# Side-chain swaps in a nanobody against an ArsR-type protein

The target was a helix-turn-helix ArsR-type domain-containing protein from Robiginitomaculum sp. Its site was a mostly helical surface, bordered by loops and a short stretch of strand, that mixed charged and nonpolar side chains.

Target sequence: MINDNLYEVKQMAALFDALGHYRRIIIYRALKRAGSKGVNVGALSEMTGIGETNLAHHLRMMKKGKIIRSNTVGRFTFLVLNEDELTSMLKAISA

Starting binder, a 118-residue nanobody: QVQLQESGGGLVQAGGSLRLSCAASGSTFRIYYMGWYRQAPGKEREFVAAINRYGGTYYADSVKGRFTISRDNAKNTVYLQMNSLKPEDTAVYYCAVELFWEPDELYWGQGTQVTVSS

The predicted pose of the binder on its target:
């Protein structure tokens, strides 16, 4: 068996799982508007109206799909969109 | 069980160019991101550029427009073309990979020195 097919297919599925919830679409669009500097969790909670506990769950799902990342600057953590992930993955799955 | 071998470092004058290469071996089917970090003396290691399995790219603001990352999946090799080099680009450059399903875990090469003289 070619193991890279299984790893790759599971990662593709994880990206769709990451965006397969309406609240995560809201988060995605908020991060896109925030740009490359990103936003901290508190600001994202305010922007989306999603409480921080529920937000943590959604962010974990989005990290698993690699659609977002955390950048830590000193003691502060910022959430940033991996903007090329969606486009590159859609091209890959369509091939 | 991924091994990384960097090459292409050296001494170059400001305004010049260098091309770094990093070949991966071992369990290369597990590699999702390949990329580069750098560390100048007395400073923290910092992100430079990364490319995912499908060609999506990411750059630090300090290198955008000057550096280009590319990847040959058949050779399991990542390249960093560094143009318009400045003395502040002087650092040890480390190849790094992130695997499928293991977010926020990086595997490192040994590093290659880049020195940009005035």
């Amino acid at each position: 068996m070619i193991n890279d097919n299984l790893y790759e297919v599971k990662q593709m599925a994880a990206l769709f799982d990451a965006l397969g919830h309406y609240r995560r679409i809201i988060i995605y669009r908020a991060l896109k508007r925030a740009g490359s500097k990103g936003v901290n969790v508190g600001a994202l909670s305010e922007m989306t109206g999603i409480g921080e506990t529920n937000l943590a769950h959604h962010l974990r799902m989005m990290k698993k799909g690699k659609i977002i990342r955390s950048n830590t600057v000193g003691r502060f953590t910022f959430l940033v969109l991996n903007e090329d992930e969606l486009t590159s993955m859609l091209k890959a799955i369509s091939a | 069980q991924v091994q990384l071998q960097e090459s292409g470092g050296g001494l170059v004058q400001a305004g010049g160019s260098l091309r770094l290469s990093c070949a991966a071996s071992g369990s290369t089917f597990r590699i999702y991101y390949m990329g580069w970090y750098r560390q100048a003396p007395g400073k923290e290691r910092e992100f430079v550029a990364a490319i995912n399995r499908y060609g999506g790219t990411y750059y630090a603001d300090s290198v955008k427009g000057r550096f280009t990352i590319s990847r040959d999946n058949a050779k399991n090799t990542v390249y960093l073309q560094m143009n318009s080099l400045k003395p502040e680009d002087t650092a040890v450059y480390y190849c790094a990979v992130e695997l499928f399903w293991e977010p926020d875990e990086l595997y490192w090469g040994q590093g290659t020195q880049v020195t940009v003289s005035s």

Residues are numbered sequentially along each chain, not by an antibody scheme. All structures and binding effects here were computed, not measured. Each step modified the best design so far, called the reference.

## 1. Tyr33 to Leu

The binder's Tyr33, in CDR1, lay against target Glu85 and hydrogen-bonded to it. For the Leu variant, predicted affinity held steady, and the starting design remained the reference.

Leu made no lasting target contact, while binder Thr57 picked up a hydrogen bond to target Asp84. Tyr33 apparently contributed little that could not be made up elsewhere.

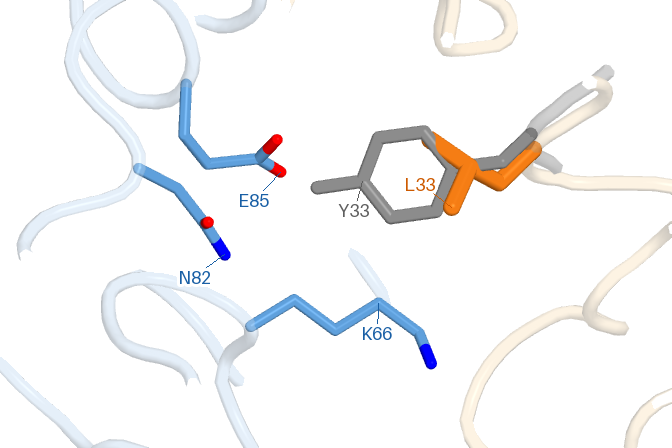
Tyr33 to Leu near target Lys66, Asn82 and Glu85, with the old side chain gray, the new one orange and target residues blue. Here and below, any dashes link polar atoms that lie close in one sampled model; the description keeps to bonds found in a majority of the models.

## 2. Tyr33 to Arg

The same tyrosine, still paired with target Glu85, next became Arg. Predicted binding moved upward, and this variant became the reference.

Arg33 formed a salt bridge with Glu85, and binder Phe47 settled against target Arg69. A positive charge probably suited the carboxylate better than either neutral side chain had.

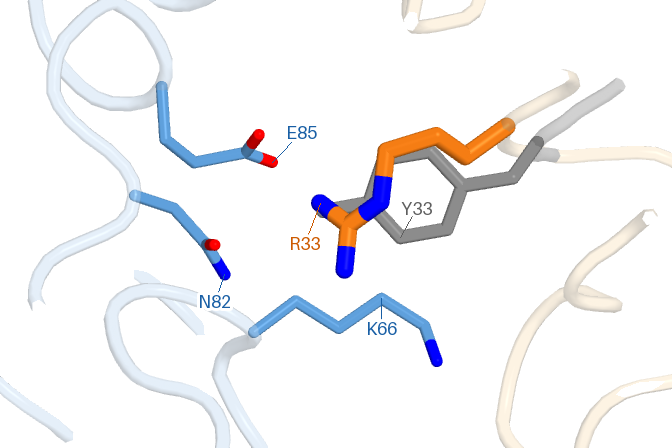
Tyr33 to Arg near target Lys66, Asn82 and Glu85.

## 3. Tyr54 to Lys, Leu99 to Tyr, Phe100 to Trp

In CDR2, Tyr54 covered a target patch formed by Glu8, Met12, Ser88, Met89 and Ala92. In CDR3, Leu99's backbone hydrogen-bonded to target Lys66, and Phe100 rested on target Tyr7, Glu8 and Gln11. Judged against the reference, the swaps greatly diminished predicted binding and were dropped.

The variant could not be placed reliably on the target. Putting a charge on the methionine-rich patch was a plausible cause, but no swap was isolated.

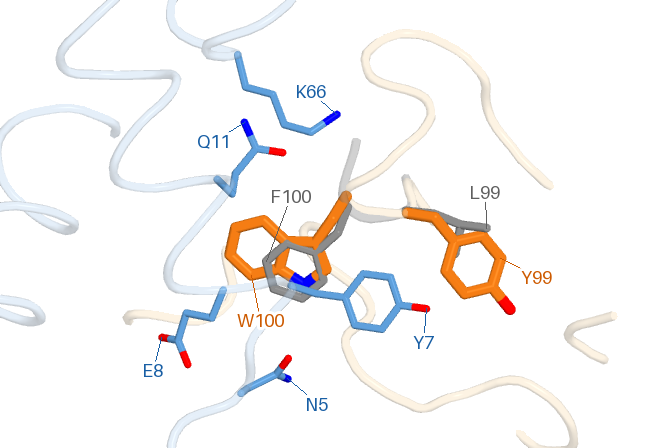
Phe100 to Trp and Leu99 to Tyr, overlaid on the earlier design's pose, near target Tyr7, Glu8, Gln11 and Lys66.

## 4. Tyr32 to Phe, Tyr54 to Asp, Tyr58 to Ile

CDR1's Tyr32 touched target Gln11 and Lys66, while CDR2's Tyr58 ran along target Asn82 through Glu85. Both hydrogen-bonded to Glu85, and binder Tyr54 covered the methionine patch. As for predicted binding, this combination hurt it badly, so the reference stayed.

No dependable binding geometry emerged. Burying Asp would be costly, and neither Phe nor Ile has a hydroxyl to offer Glu85, so several effects may have added up.

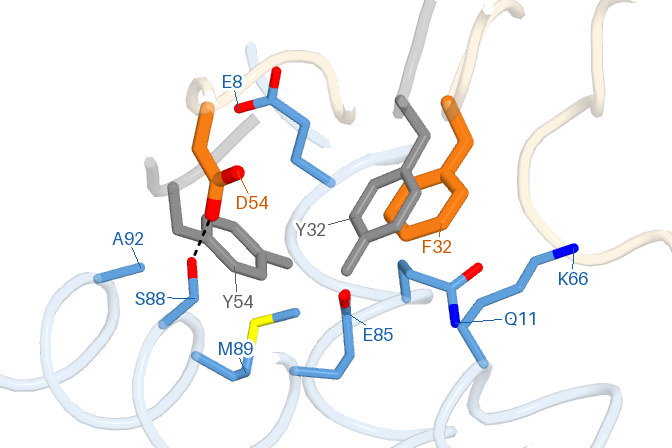
Tyr32 to Phe and Tyr54 to Asp near target Gln11, Lys66, Glu85 and Met89.

## 5. Tyr32 to His, Asn52 to Gly, Tyr54 to Arg

Binder Tyr32 and CDR2's Asn52 both hydrogen-bonded to target Glu85, with Asn52 also reaching target Ser88, beside Tyr54 on the methionine patch. Swapped into the reference, the changes severely impaired modelled binding and were discarded.

The complex was too uncertain to interpret. As in steps 3 and 4, position 54 had received a charge, though a more flexible Gly52 or a shorter His32 could also have mattered.

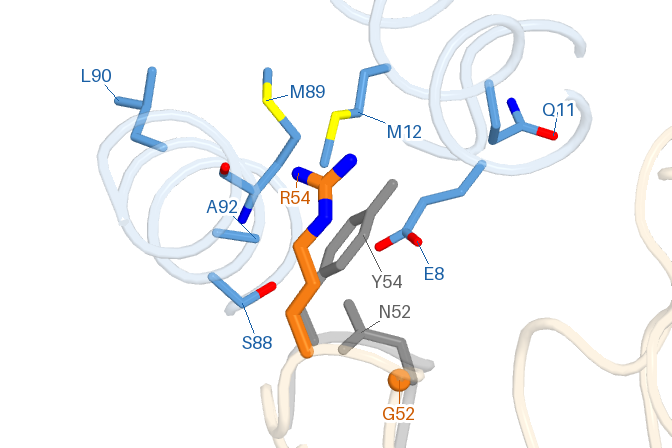
Tyr54 to Arg and Asn52 to Gly, overlaid on the earlier design's pose, near target Met12, Ser88, Met89 and Ala92.

## 6. Tyr58 to Gln

Binder Tyr58 lay along target Asn82 through Glu85, hydrogen-bonding to the last of these. For the Gln variant, computed affinity improved, and the swap was carried forward.

Gln58 touched Asn82 and hydrogen-bonded to the target backbone at Glu83, while framework Glu44 reached target Gly74. A slimmer side chain may have fitted this stretch more comfortably than the ring.

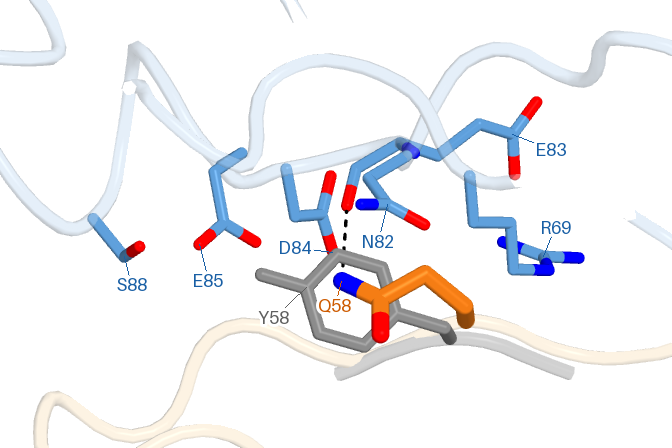
Tyr58 to Gln near target Arg69, Asn82, Glu83, Asp84 and Glu85.

## 7. Arg53 to Lys, Tyr54 to Trp, Asp104 to Glu

In CDR2, Arg53 only grazed target Asn5, and Tyr54 sat on the methionine patch. CDR3's Asp104 formed a salt bridge with target Lys63 and touched target Ser70. The direction of predicted binding was upward, and all three swaps entered the reference.

Trp54 covered target Met12, Ser88, Met89 and Ala92, while Lys53 merely brushed target Glu8. Glu104 kept the salt bridge and added hydrogen bonds to Ser70's side chain and backbone. The broader ring and the longer acid were both plausible contributors, but their effects could not be separated.

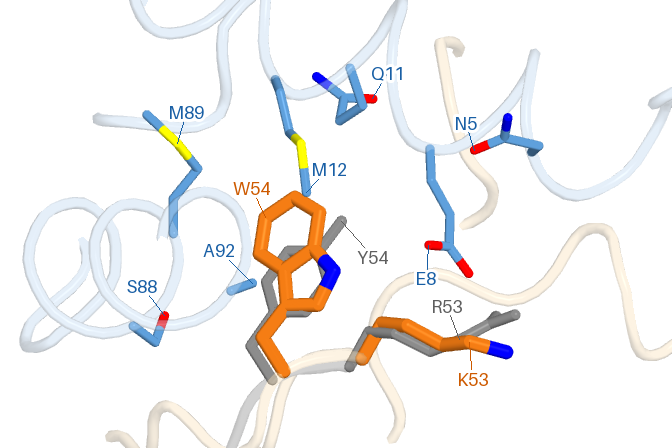
Tyr54 to Trp and Arg53 to Lys near target Asn5, Glu8, Met12 and Met89.

## 8. Trp54 to Lys, Glu104 to Asp

Binder Trp54 occupied the methionine patch, and Glu104 held target Lys63 and Ser70. Relative to the reference, this pair gave much weaker predicted binding and was rejected.

No trustworthy pose was found. Since Asp104 had been tolerated in earlier references, suspicion fell mainly on Lys54, a poor substitute for a broad ring on a largely nonpolar surface.

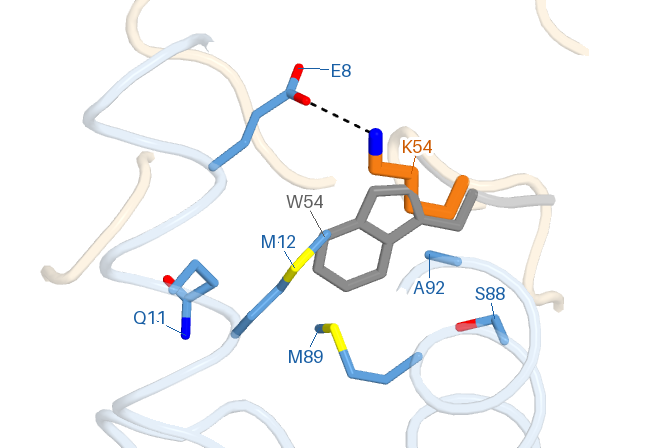
Trp54 to Lys near target Met12, Ser88, Met89 and Ala92.

## 9. Thr57 to Ile

Thr57, in CDR2, hydrogen-bonded to target Asp84. What did Ile do? It hurt predicted binding, so Thr stayed.

Ile57 made only glancing contact with target Glu83 and Asp84, although binder Gln58 gained a hydrogen bond to target Arg69. Its bulkier beta-branched side chain may have kept this segment from seating against Asp84.

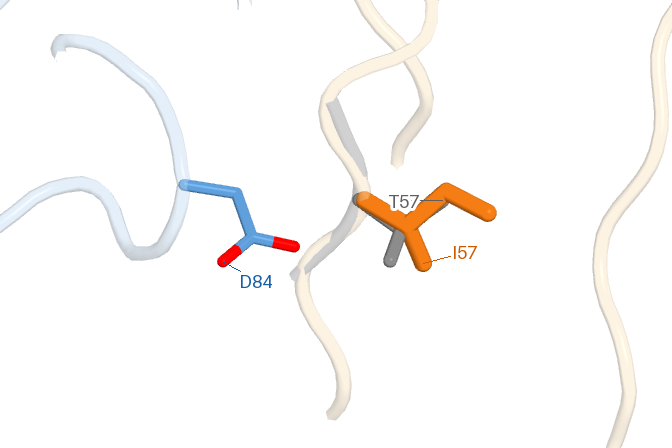
Thr57 to Ile near target Asp84.

## 10. Tyr32 to Trp, Pro103 to Lys

Binder Tyr32 sat among target Gln11, Lys66 and Glu85, and CDR3's Pro103 leaned on target Lys63 and Lys64. Introduced into the reference, the swaps impaired computed binding and were not kept.

Trp32 preserved the tyrosine's contacts, including the Glu85 hydrogen bond. Lys103 lost the proline's packing and only skimmed Lys66, and binder Glu104 lost its salt bridge to Lys63. That pattern suggested trouble from placing a flexible, positive residue beside lysines, without clearing Trp32.

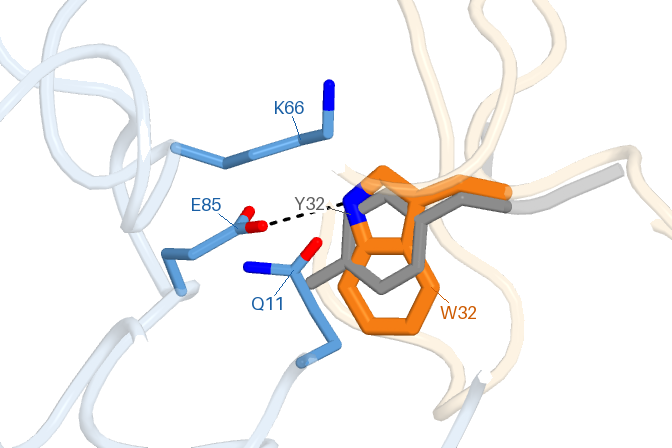
Tyr32 to Trp near target Gln11, Lys66 and Glu85.

## 11. Phe100 to Trp

Binder Phe100 rested against target Tyr7, Glu8 and Gln11. For the Trp variant, expected affinity was about the same, and Phe was retained.

Trp touched the same residues. Elsewhere, binder Trp54 gained a hydrogen bond to Glu8 and binder Tyr32 lost contact with Gln11. The smaller ring apparently already covered the useful surface.

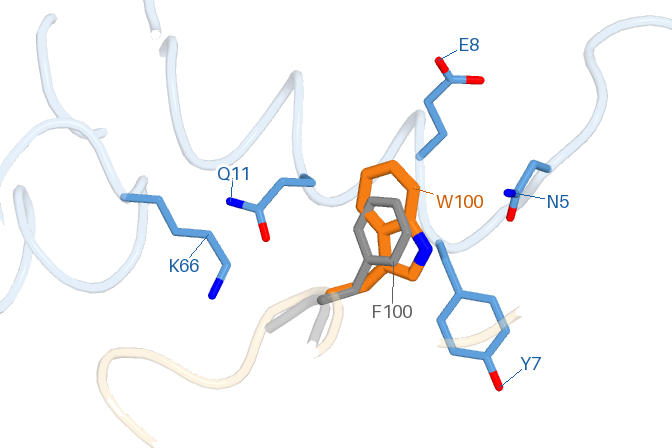
Phe100 to Trp near target Tyr7, Glu8 and Gln11.

## 12. Gln58 to Leu, Trp101 to Met

Binder Gln58 touched target Asn82 and Glu83. CDR3's Trp101 lay on target Tyr7, Lys10 and Gln11, hydrogen-bonding to Tyr7's backbone and, through its own backbone, to Gln11. In short, predicted binding went up, and both swaps joined the reference.

Leu58 nestled against target Arg69, Asn82 and Glu85. Met101 gave up Tyr7 but kept the other contacts and reached target Ala14 and Lys64. Binder Lys53 also formed a salt bridge with target Glu8. Better nonpolar fit at either swapped position could have explained the gain.

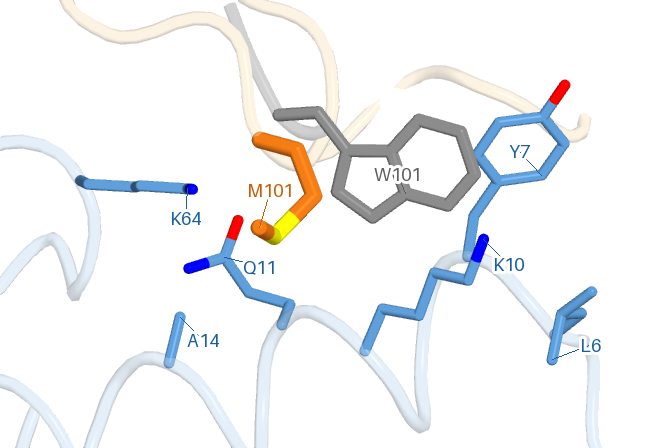
Trp101 to Met near target Tyr7, Lys10, Gln11, Ala14 and Lys64.

## 13. Tyr32 to Glu

Binder Tyr32 still contacted target Gln11 and Lys66 and hydrogen-bonded to Glu85. Judged against the reference, Glu conferred far weaker predicted binding and was dropped.

Glu32 retained only the Gln11 contact, and binder Lys53 lost its salt bridge. This lone swap showed that the position mattered, probably because it removed ring packing and brought a negative charge toward Glu85.

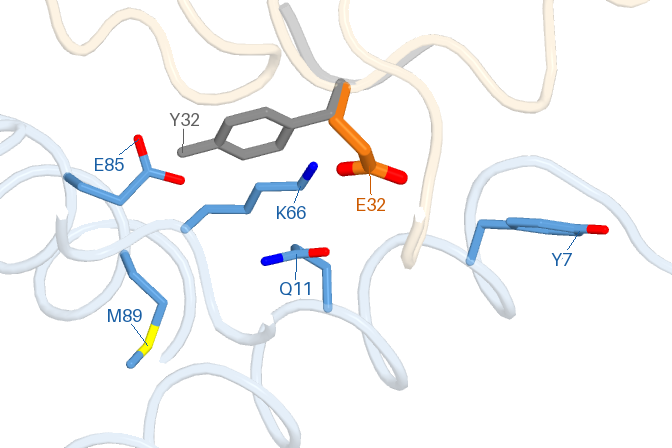
Tyr32 to Glu near target Gln11, Lys66 and Glu85.

## 14. Arg30 to Thr, Glu98 to Val

CDR1's Arg30 lay against target Tyr7, and CDR3's Glu98 formed a salt bridge with target Lys66. As for modelled binding, the pair hurt it greatly, leaving the reference unchanged.

Thr30 hardly reached Tyr7, and Val98 touched Lys66 without balancing its charge. Binder Leu58 and Met101 also lost some packing. The missing salt bridge seemed the likelier cause, although neither swap was tested alone.

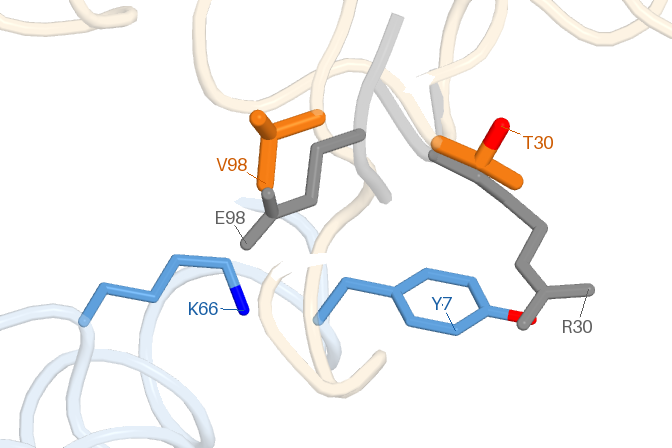
Glu98 to Val and Arg30 to Thr near target Tyr7 and Lys66.

## 15. Tyr32 to Asp, Trp54 to Tyr, Glu104 to His

On the binder, Tyr32 hydrogen-bonded to target Glu85, Trp54 covered the methionine patch, and Glu104 engaged target Lys63 and Ser70. Swapped into the reference, the trio sharply impaired predicted binding and was discarded.

Asp32 formed a salt bridge with target Lys66 but sat close to the negative Glu85. His104 touched Lys63 but lost the salt bridge and the bonds to Ser70. Tyr54 still covered the patch, so the other swaps looked more responsible.

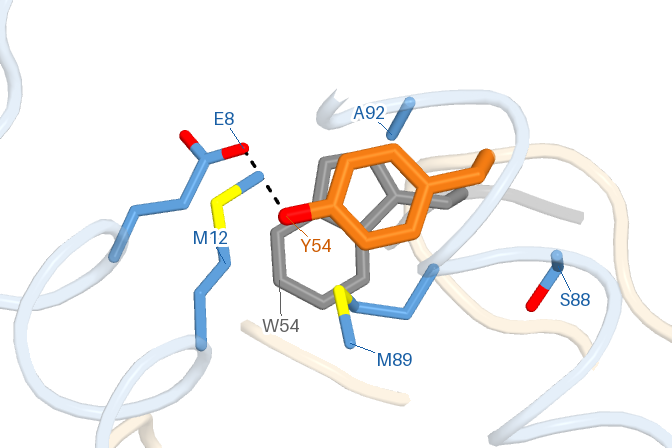
Trp54 to Tyr near target Glu8, Met12, Ser88, Met89 and Ala92.

## 16. Lys53 to Arg, Leu58 to Phe, Phe100 to Glu

Binder Lys53 paired with target Glu8, Leu58 touched target Arg69, Asn82 and Glu85, and Phe100 lay on target Tyr7, Glu8 and Gln11. For this variant, computed affinity declined steeply, and nothing was carried forward.

Its placement was too uncertain to assign contacts. Glu100 may have sacrificed ring packing while repelling Glu8, and Phe58 may have added crowding.

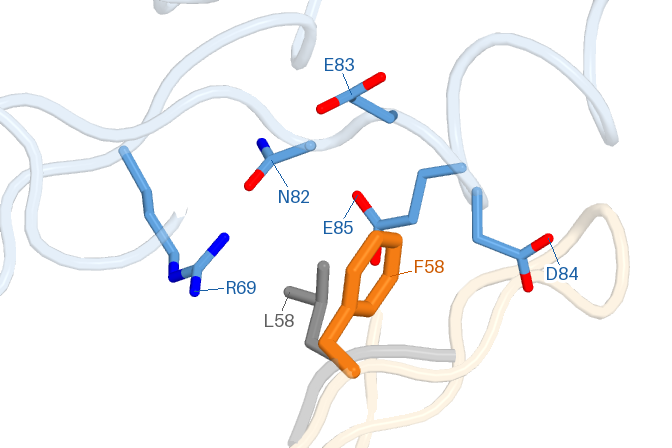
Leu58 to Phe near target Arg69, Asn82 and Glu85.

## 17. Thr57 to Lys

Binder Thr57 now hydrogen-bonded to target Asp84 through both side chain and backbone. Predicted binding moved in neither direction with Lys, and the reference stood.

Lys57 kept only the backbone bond and formed no salt bridge, suggesting that the hydroxyl was dispensable and that a nearby opposite charge was not automatically useful.

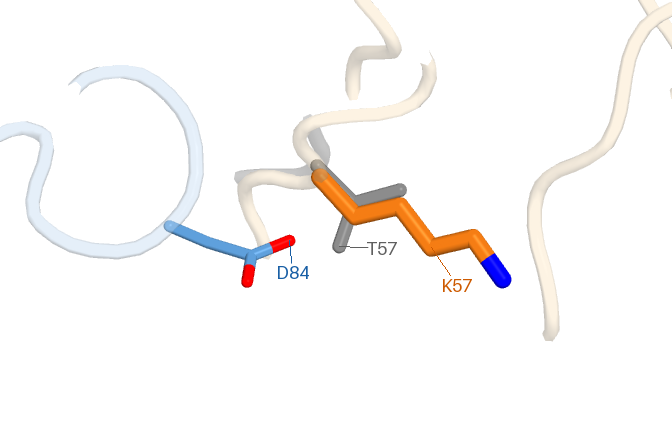
Thr57 to Lys near target Asp84.

## 18. Thr57 to Leu

The same threonine, bonded to target Asp84, then became Leu. Against the reference, this conferred essentially no change in predicted binding, so Thr remained.

Leu57 also preserved the backbone bond. The setback with Ile therefore probably reflected shape more than hydrophobicity, though it was tested in an earlier reference.

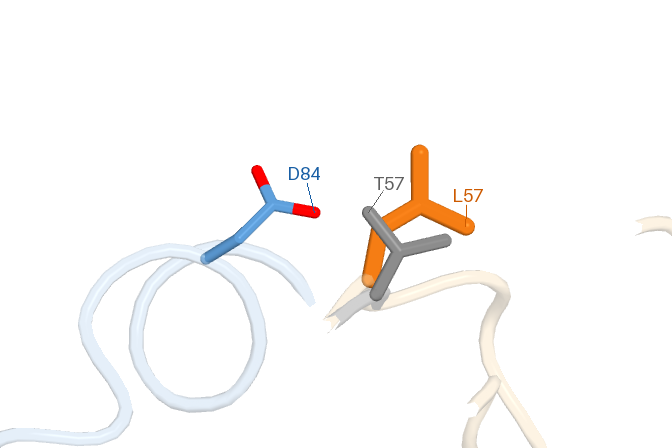
Thr57 to Leu near target Asp84.

## What this target wants from a binder

The best design came from step 12 and was predicted to bind far better than the start. It carried Tyr33 to Arg, Arg53 to Lys, Tyr54 to Trp, Tyr58 to Leu, Trp101 to Met and Asp104 to Glu.

Final sequence: QVQLQESGGGLVQAGGSLRLSCAASGSTFRIYRMGWYRQAPGKEREFVAAINKWGGTLYADSVKGRFTISRDNAKNTVYLQMNSLKPEDTAVYYCAVELFMEPEELYWGQGTQVTVSS

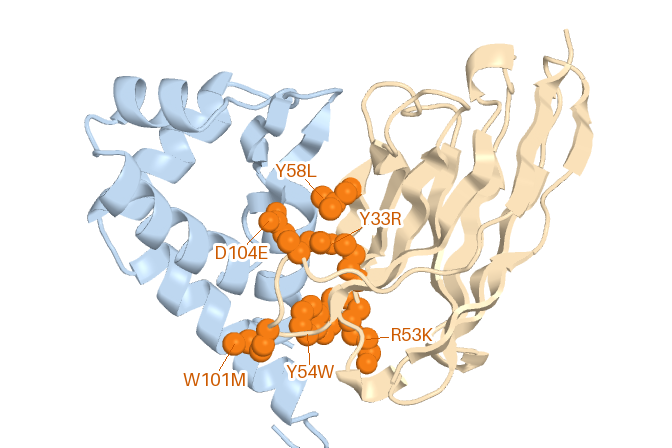
The whole final complex, with the target pale blue, the binder pale orange and side chains that differ from the start as orange spheres.

The predictions favored aromatic rings at binder position 54 over target Met12 and Met89, at 100 against target Tyr7, and at 32, where Tyr also hydrogen-bonded to target Glu85. Medium-sized nonpolar residues, Leu58 and Met101, did well together.

Around this packing, they favored complementary charges: binder Arg33 and Lys53 against target Glu85 and Glu8, and binder Glu98 and Glu104 against target Lys66 and Lys63. Of these, only Arg33 was tested alone. Binder position 57 accepted varied side chains that preserved its backbone bond to target Asp84.

The predictions argued against an acid at binder position 32 and against Ile at 57. Every variant with a charge at 54 also fared far worse, though always alongside other swaps. More tentatively, they favored keeping Pro103 and avoiding an acid at 100 or the loss of the acids at 98 and 104.